Engineer: The target is a YokE-like PH domain-containing protein from Macrococcus: MNKFRQITASELFPTEQLGPEIYGTVHFQVGETSEFSGAYITTNERLFMNVDMGEKVYERVVGYNEMNDASLTDDGVLLDFHMGGIPMTNITKGDAEEFVDFVNHQIEKVKERQNKV

The starting nanobody, numbered sequentially along its chain, is: EVQLVESGGGVVQPGGSLRLSCAASGSTSSINVLYWYRQAAGIERELIATINNKGRTHYVDSVKGRFTISRDNSENTMYLQMNSLRAEDTGLYYCAAAKYFNPFGPAYWGQGTLVTVSS

The two are predicted to dock like this:
Amino acid sequence: MNKFRQITASELFPTEQLGPEIYGTVHFQVGETSEFSGAYITTNERLFMNVDMGEKVYERVVGYNEMNDASLTDDGVLLDFHMGGIPMTNITKGDAEEFVDFVNHQIEKVKERQNKV
Amino acid sequence: EVQLVESGGGVVQPGGSLRLSCAASGSTSSINVLYWYRQAAGIERELIATINNKGRTHYVDSVKGRFTISRDNSENTMYLQMNSLRAEDTGLYYCAAAKYFNPFGPAYWGQGTLVTVSS
């Protein structure tokens, strides 16, 4: 059963629209544990990253200006943030290719806005 | 296990330049991202620059345009070229490394090299 809360319309900016989402296993080290269930939900403005850490869900909202790219891997996706990459494996819900394409499109749009002189 | 050793710190006048080095040894094939952090007295350690294994870089606003991170894959060495140094750049500079981003901090750290910018 999905432990992650849904993003409600009241949380979205006036022009913000929900995009693709994926669910899977997220990898980073916390003590002895290195694998967590996660849900990534896109909008046309930002990325919601949710990780089930047992007692609570770790929630982070990330702007596309903080990312280098997203890519497909043999067993999932890799989100490459400025501060390092985060893999998600064993995708249980969502379309990885659609998600990667959407995220990369948003990243490129942000880069174009920031590079205008 | 990865070992990181910084060098190149020293005393420099405002407006001057320094080049820091970070030599990595051990299980370096597991490193996907390298970092420079700095710590001024009484302040928490601050990430200032990153470089990943594809050569992509990122800088915080306070150093952007003045500092350049780079790496030499053949030498397992990362560099930080620091130009137009200011007094607020004074602090301990740490090299750090990780396989993947960890919100609780990188897995590997150097011991730090001191940079002092003073007239």

Analyst: All structures and outcomes here are computed rather than measured, with each effect drawn from a comparison of predicted interfaces.

Engineer: What does tyrosine 100 to tryptophan do in the binder's CDR3?

Analyst: Predicted binding is improved, and this variant becomes the parent sequence. Tryptophan keeps tyrosine's packing against the target's Gly85 and Pro87 and also reaches Leu78. The larger ring probably covers more of this nonpolar strand surface.

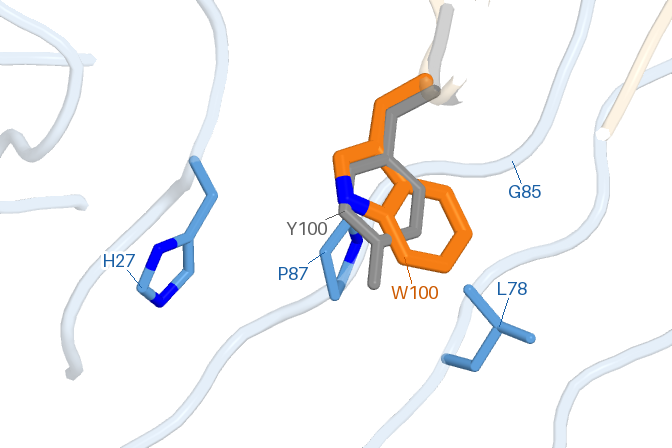
Tyrosine 100 to tryptophan, with the old side chain gray, the new one orange, and target His27, Leu78, Gly85 and Pro87 blue. Dashes in these pictures mark polar contacts in a single prediction; only those that persist from model to model count as bonds in the text.

Engineer: What about tryptophan 100 to arginine with alanine 107 to aspartate, both in CDR3?

Analyst: Predicted affinity is far lower. Trp100 lies on the target's Leu78, Gly85 and Pro87, while Ala107 has no consistent partner. The variant cannot be placed reliably. A charge may suit that nonpolar patch poorly, but either mutation could be responsible.

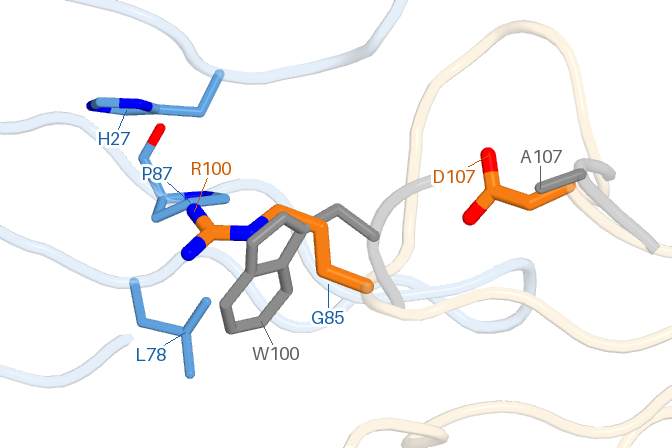
Tryptophan 100 to arginine and alanine 107 to aspartate, overlaid on the parent's pose near target Leu78, Gly85 and Pro87.

Engineer: And arginine 56 to tyrosine, in CDR2?

Analyst: The modelled interaction gets stronger, so Tyr56 is kept. Arginine packs against the target's Asn68 and forms salt bridges with Asp69 and Asp80. Tyrosine rests on Asn68 and Asp69 and hydrogen-bonds to Asp69, while the binder's Lys54 takes over both salt bridges. That arrangement seems to outweigh the packing lost between binder Val33 and target Gly84, and between binder Phe101 and target Arg60.

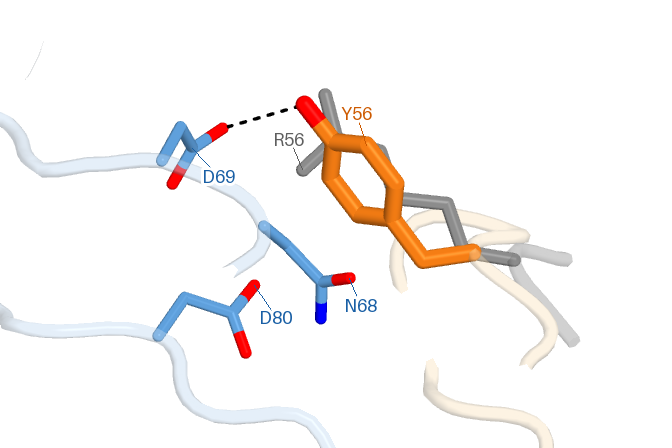
Arginine 56 to tyrosine, beside target Asn68, Asp69 and Asp80.

Engineer: How does phenylalanine 101 to tyrosine fare alongside proline 103 to isoleucine, in CDR3?

Analyst: Predicted binding is essentially unchanged, and the parent sequence stays. Tyr101 retains most of phenylalanine's contacts, trading packing on target Phe28 for a hydrogen bond to Arg60. Ile103 touches Phe28 but loses proline's contacts with target Val30 and Tyr58. Gains and losses may cancel.

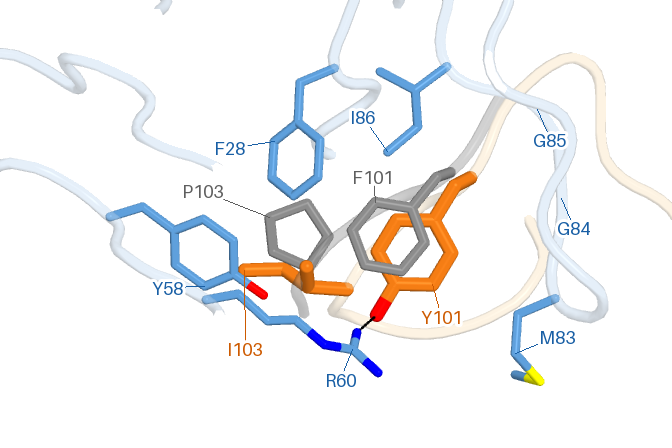
Phenylalanine 101 to tyrosine and proline 103 to isoleucine, near target Phe28, Tyr58, Arg60 and Met83.

Engineer: What happens with tryptophan 100 to valine?

Analyst: It is predicted to diminish binding sharply. Trp100 spans the target's Leu78, Gly85 and Pro87, and its backbone bonds to Gln29. No dependable pose emerges with valine, which is probably too short to cover that patch.

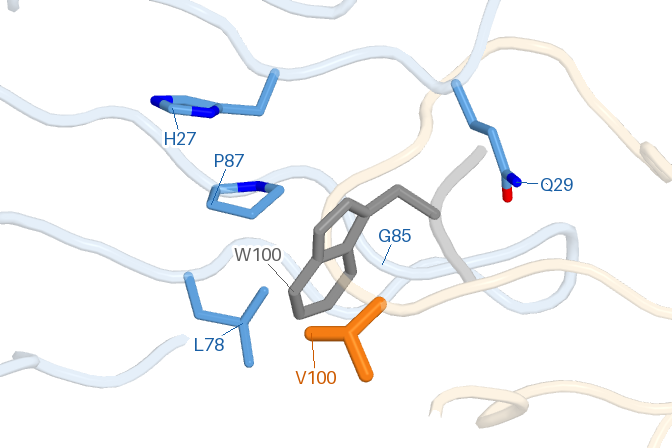
Tryptophan 100 to valine, overlaid on the parent's pose near target Gln29, Leu78, Gly85 and Pro87.

Engineer: And valine 33 to glutamine in CDR1, with threonine 50 to histidine in CDR2?

Analyst: The modelled interaction gets much weaker. Gln33 packs against target Gly84, which valine only grazes. His50 keeps threonine's hydrogen bond to the backbone of target His82 and adds contact with Met83. These contacts don't explain the loss, and neither mutation can be singled out.

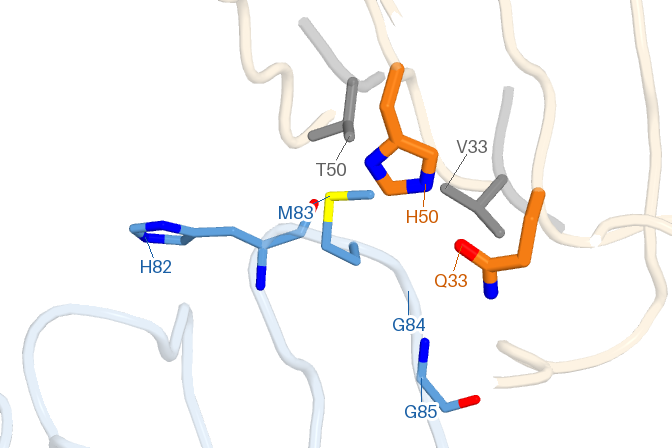
Valine 33 to glutamine and threonine 50 to histidine, beside target His82, Met83 and Gly84.

Engineer: What about tyrosine 56 to glutamine plus phenylalanine 101 to valine?

Analyst: Predicted binding is greatly reduced. In the parent sequence, Tyr56 sits on the target's Asn68 and Asp69, and Phe101 on its Phe28, Met83, Gly84 and Ile86. The variant's placement is uncertain. Removing both rings may strip packing from two sites, though their shares are unknown.

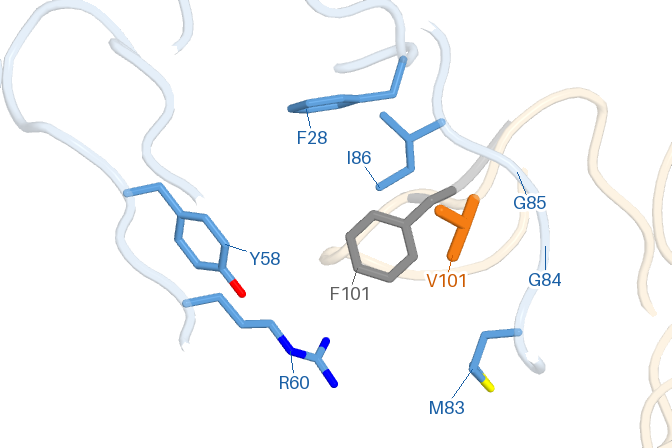
Phenylalanine 101 to valine, near target Phe28, Met83, Gly84 and Ile86.

Engineer: And phenylalanine 101 to methionine alone?

Analyst: Predicted affinity is about level, so Phe101 remains. Methionine still packs against the target's Met83, Gly84 and Ile86 and keeps the backbone bond to Gly85. It exchanges target Phe28 for Phe81 and loses the backbone bond to Gln29. A long hydrophobic side chain can apparently replace the ring.

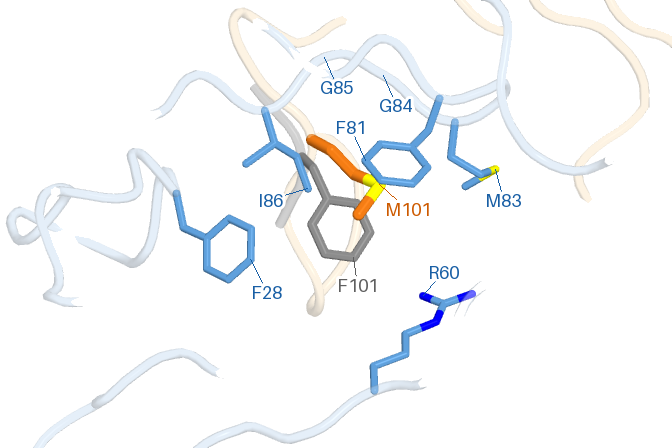
Phenylalanine 101 to methionine, among target Phe28, Phe81, Met83 and Ile86.

Engineer: Further along CDR3, what does phenylalanine 104 to valine do?

Analyst: The modelled interaction hardly changes, and the mutation isn't adopted. Phenylalanine touches target Val30, whereas valine makes no lasting contact, suggesting that this packing contributes little.

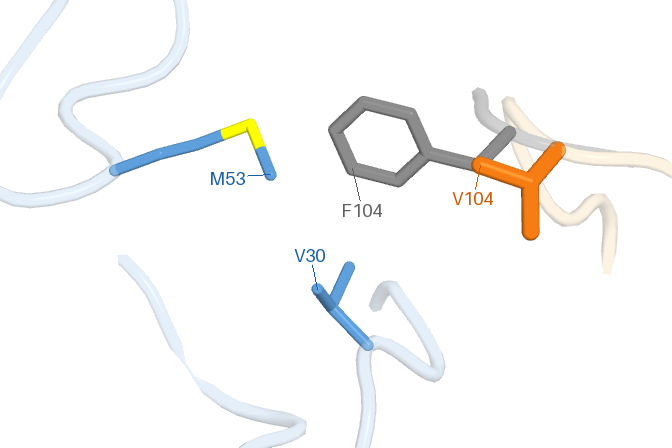
Phenylalanine 104 to valine, with target Val30 and Met53.

Engineer: How about lysine 54 to threonine, in CDR2?

Analyst: Predicted affinity is much lower. Lysine pairs with the target's Asp69 and Asp80, and the variant has no trustworthy pose. Short, neutral threonine cannot form those salt bridges, which likely accounts for the drop.

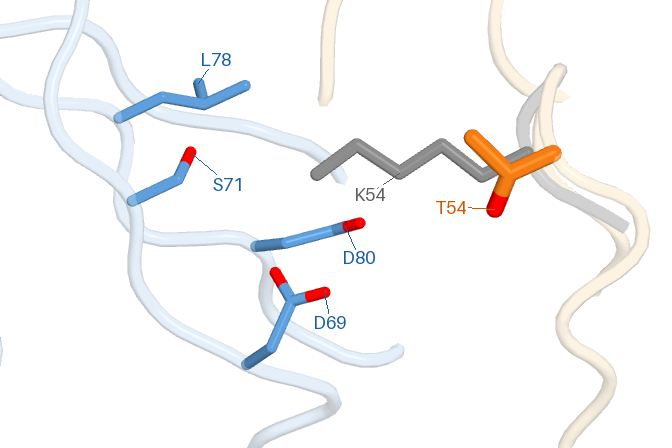
Lysine 54 to threonine, overlaid on the parent's pose near target Asp69 and Asp80.

Engineer: And lysine 99 to histidine, in CDR3?

Analyst: This is predicted to diminish binding severely. Lys99 bonds through its backbone to target Gln29, while the histidine variant finds no convincing placement. Histidine has the same backbone, so that contact alone doesn't explain the result.

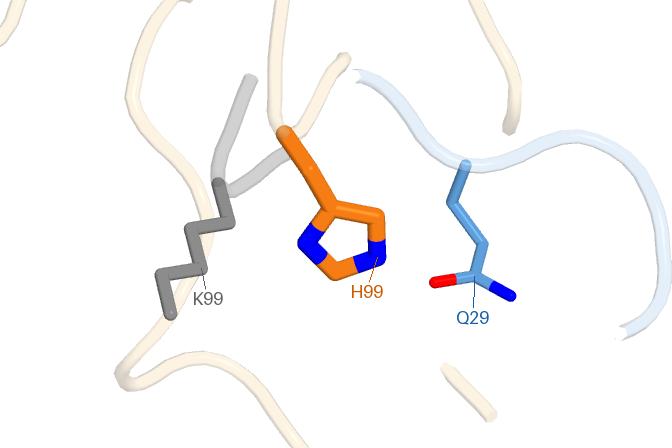
Lysine 99 to histidine, beside target Gln29.

Engineer: What comes of tryptophan 100 to isoleucine?

Analyst: The modelled interaction gets far weaker. Tryptophan's fit over target Leu78, Gly85 and Pro87 gives way to an unresolved pose. Together with valine, this suggests that hydrophobicity is insufficient and the patch prefers a broad, flat ring.

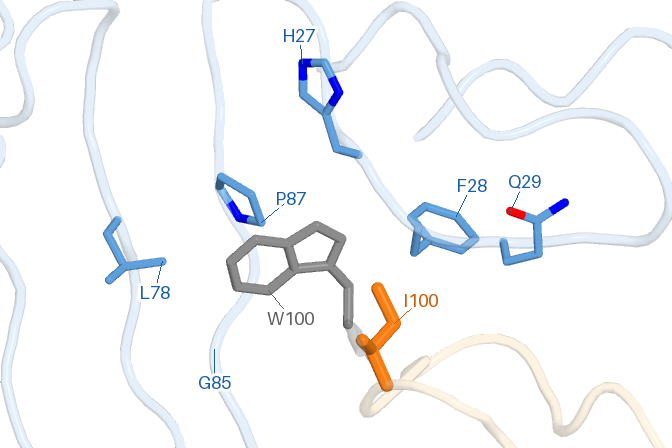
Tryptophan 100 to isoleucine, near target Gln29, Leu78, Gly85 and Pro87.

Engineer: And proline 103 to leucine?

Analyst: Predicted binding is roughly unchanged, so Pro103 stays. Both residues contact the target's Phe28, Val30 and Tyr58. Leucine adds a backbone bond to target Gln29 without evident benefit. Proline's rigidity appears dispensable here.

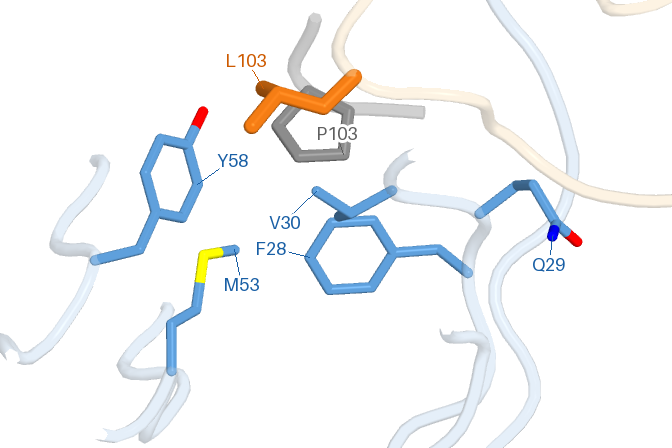
Proline 103 to leucine, with target Phe28, Gln29, Val30 and Tyr58.

Engineer: In CDR2, what does histidine 58 to leucine do?

Analyst: Predicted binding is steeply reduced. Histidine both packs against and hydrogen-bonds to target His82, but with leucine the complex is poorly defined. Losing the ring, the polar group or both may be the cause.

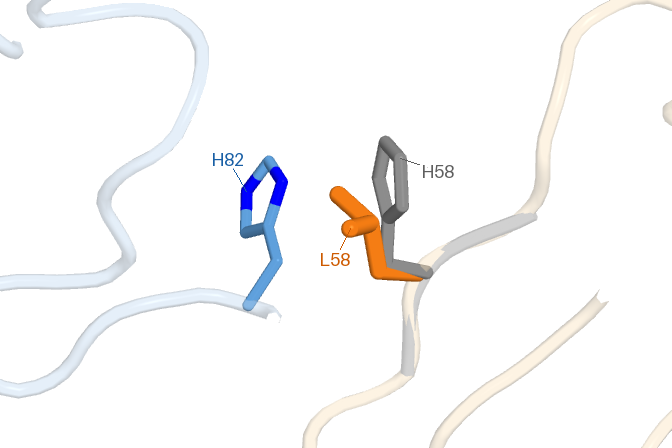
Histidine 58 to leucine, overlaid on the parent's pose beside target His82.

Engineer: What about histidine 58 to tyrosine, with asparagine 102 to serine in CDR3?

Analyst: The pair is predicted to boost binding, and both join the parent sequence. The binder's Tyr58 packs against target His82 without histidine's hydrogen bond. Ser102 keeps asparagine's bond to the backbone of target Gln29 but sheds its packing on Gln29 and Val30. The contacts don't account for the gain, and neither mutation can take sole credit. Given leucine's result, though, a ring at 58 may matter more than the hydrogen bond.

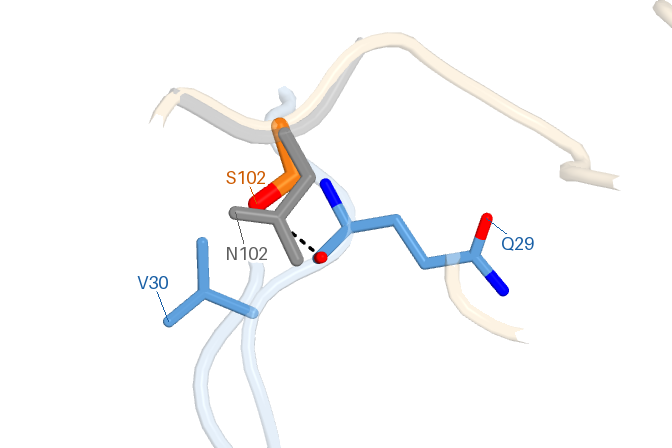
Asparagine 102 to serine, beside target Gln29 and Val30.

Engineer: How does tyrosine 35 to methionine fare, next to CDR1's Val33?

Analyst: Predicted affinity is much the same, and Tyr35 is retained. Tyrosine lies against target Met83 and bonds to its backbone, whereas methionine only brushes it. The binder's Val33 gains packing on target Gly84, which may compensate.

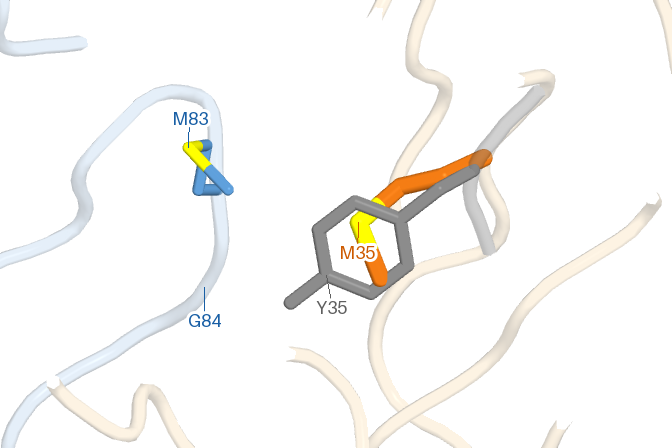
Tyrosine 35 to methionine, near target Met83 and Gly84.

Engineer: And lysine 99 to serine?

Analyst: The modelled interaction gets much weaker. Serine loses lysine's backbone bond to target Gln29. The binder's Trp100 and Phe101 lose their backbone bonds to Gln29 too, and Phe101 leaves target Phe28. Lysine may help hold CDR3 in shape, which would also fit the histidine result.

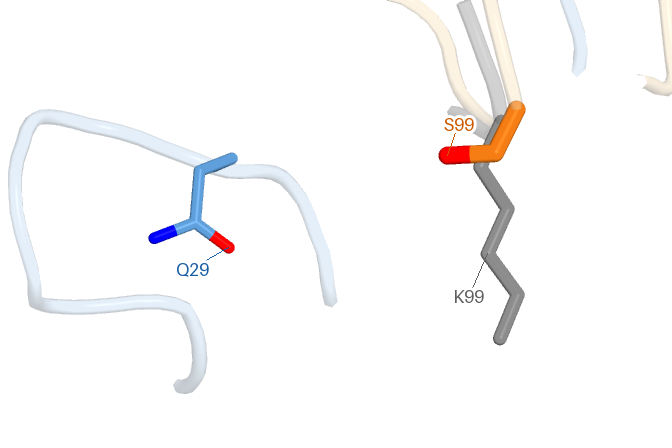
Lysine 99 to serine, beside target Gln29.

Engineer: Which design comes out best overall?

Analyst: The one combining arginine 56 to tyrosine, histidine 58 to tyrosine, tyrosine 100 to tryptophan and asparagine 102 to serine. Its interface is confidently modelled, and its predicted binding is far stronger than the starting nanobody's: EVQLVESGGGVVQPGGSLRLSCAASGSTSSINVLYWYRQAAGIERELIATINNKGYTYYVDSVKGRFTISRDNSENTMYLQMNSLRAEDTGLYYCAAAKWFSPFGPAYWGQGTLVTVSS

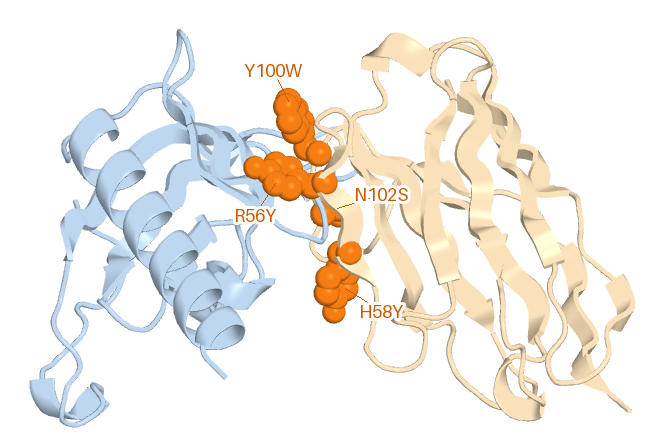
The final complex, with the target pale blue, the binder pale orange and the mutated side chains as orange spheres.

Engineer: So what does this target want from a binder?

Analyst: The predictions favor a broad aromatic at 100, preferably tryptophan, over the target's Leu78, Gly85 and Pro87. In CDR2 they favor Lys54 against target Asp69 and Asp80, with Tyr56 packed alongside, and a ring at 58 against target His82, best as tyrosine accompanied by Ser102. In CDR3 they also favor Lys99, apparently supporting the backbone bonds to target Gln29, and a bulky, largely nonpolar residue at 101 against target Met83, Gly84 and Ile86.

Binder positions 35, 103 and 104 tolerate the mutations tried. The predictions argue against branched aliphatic residues at 58 or 100, replacing Lys54 or Lys99, and combining Gln33 with His50 or Gln56 with Val101.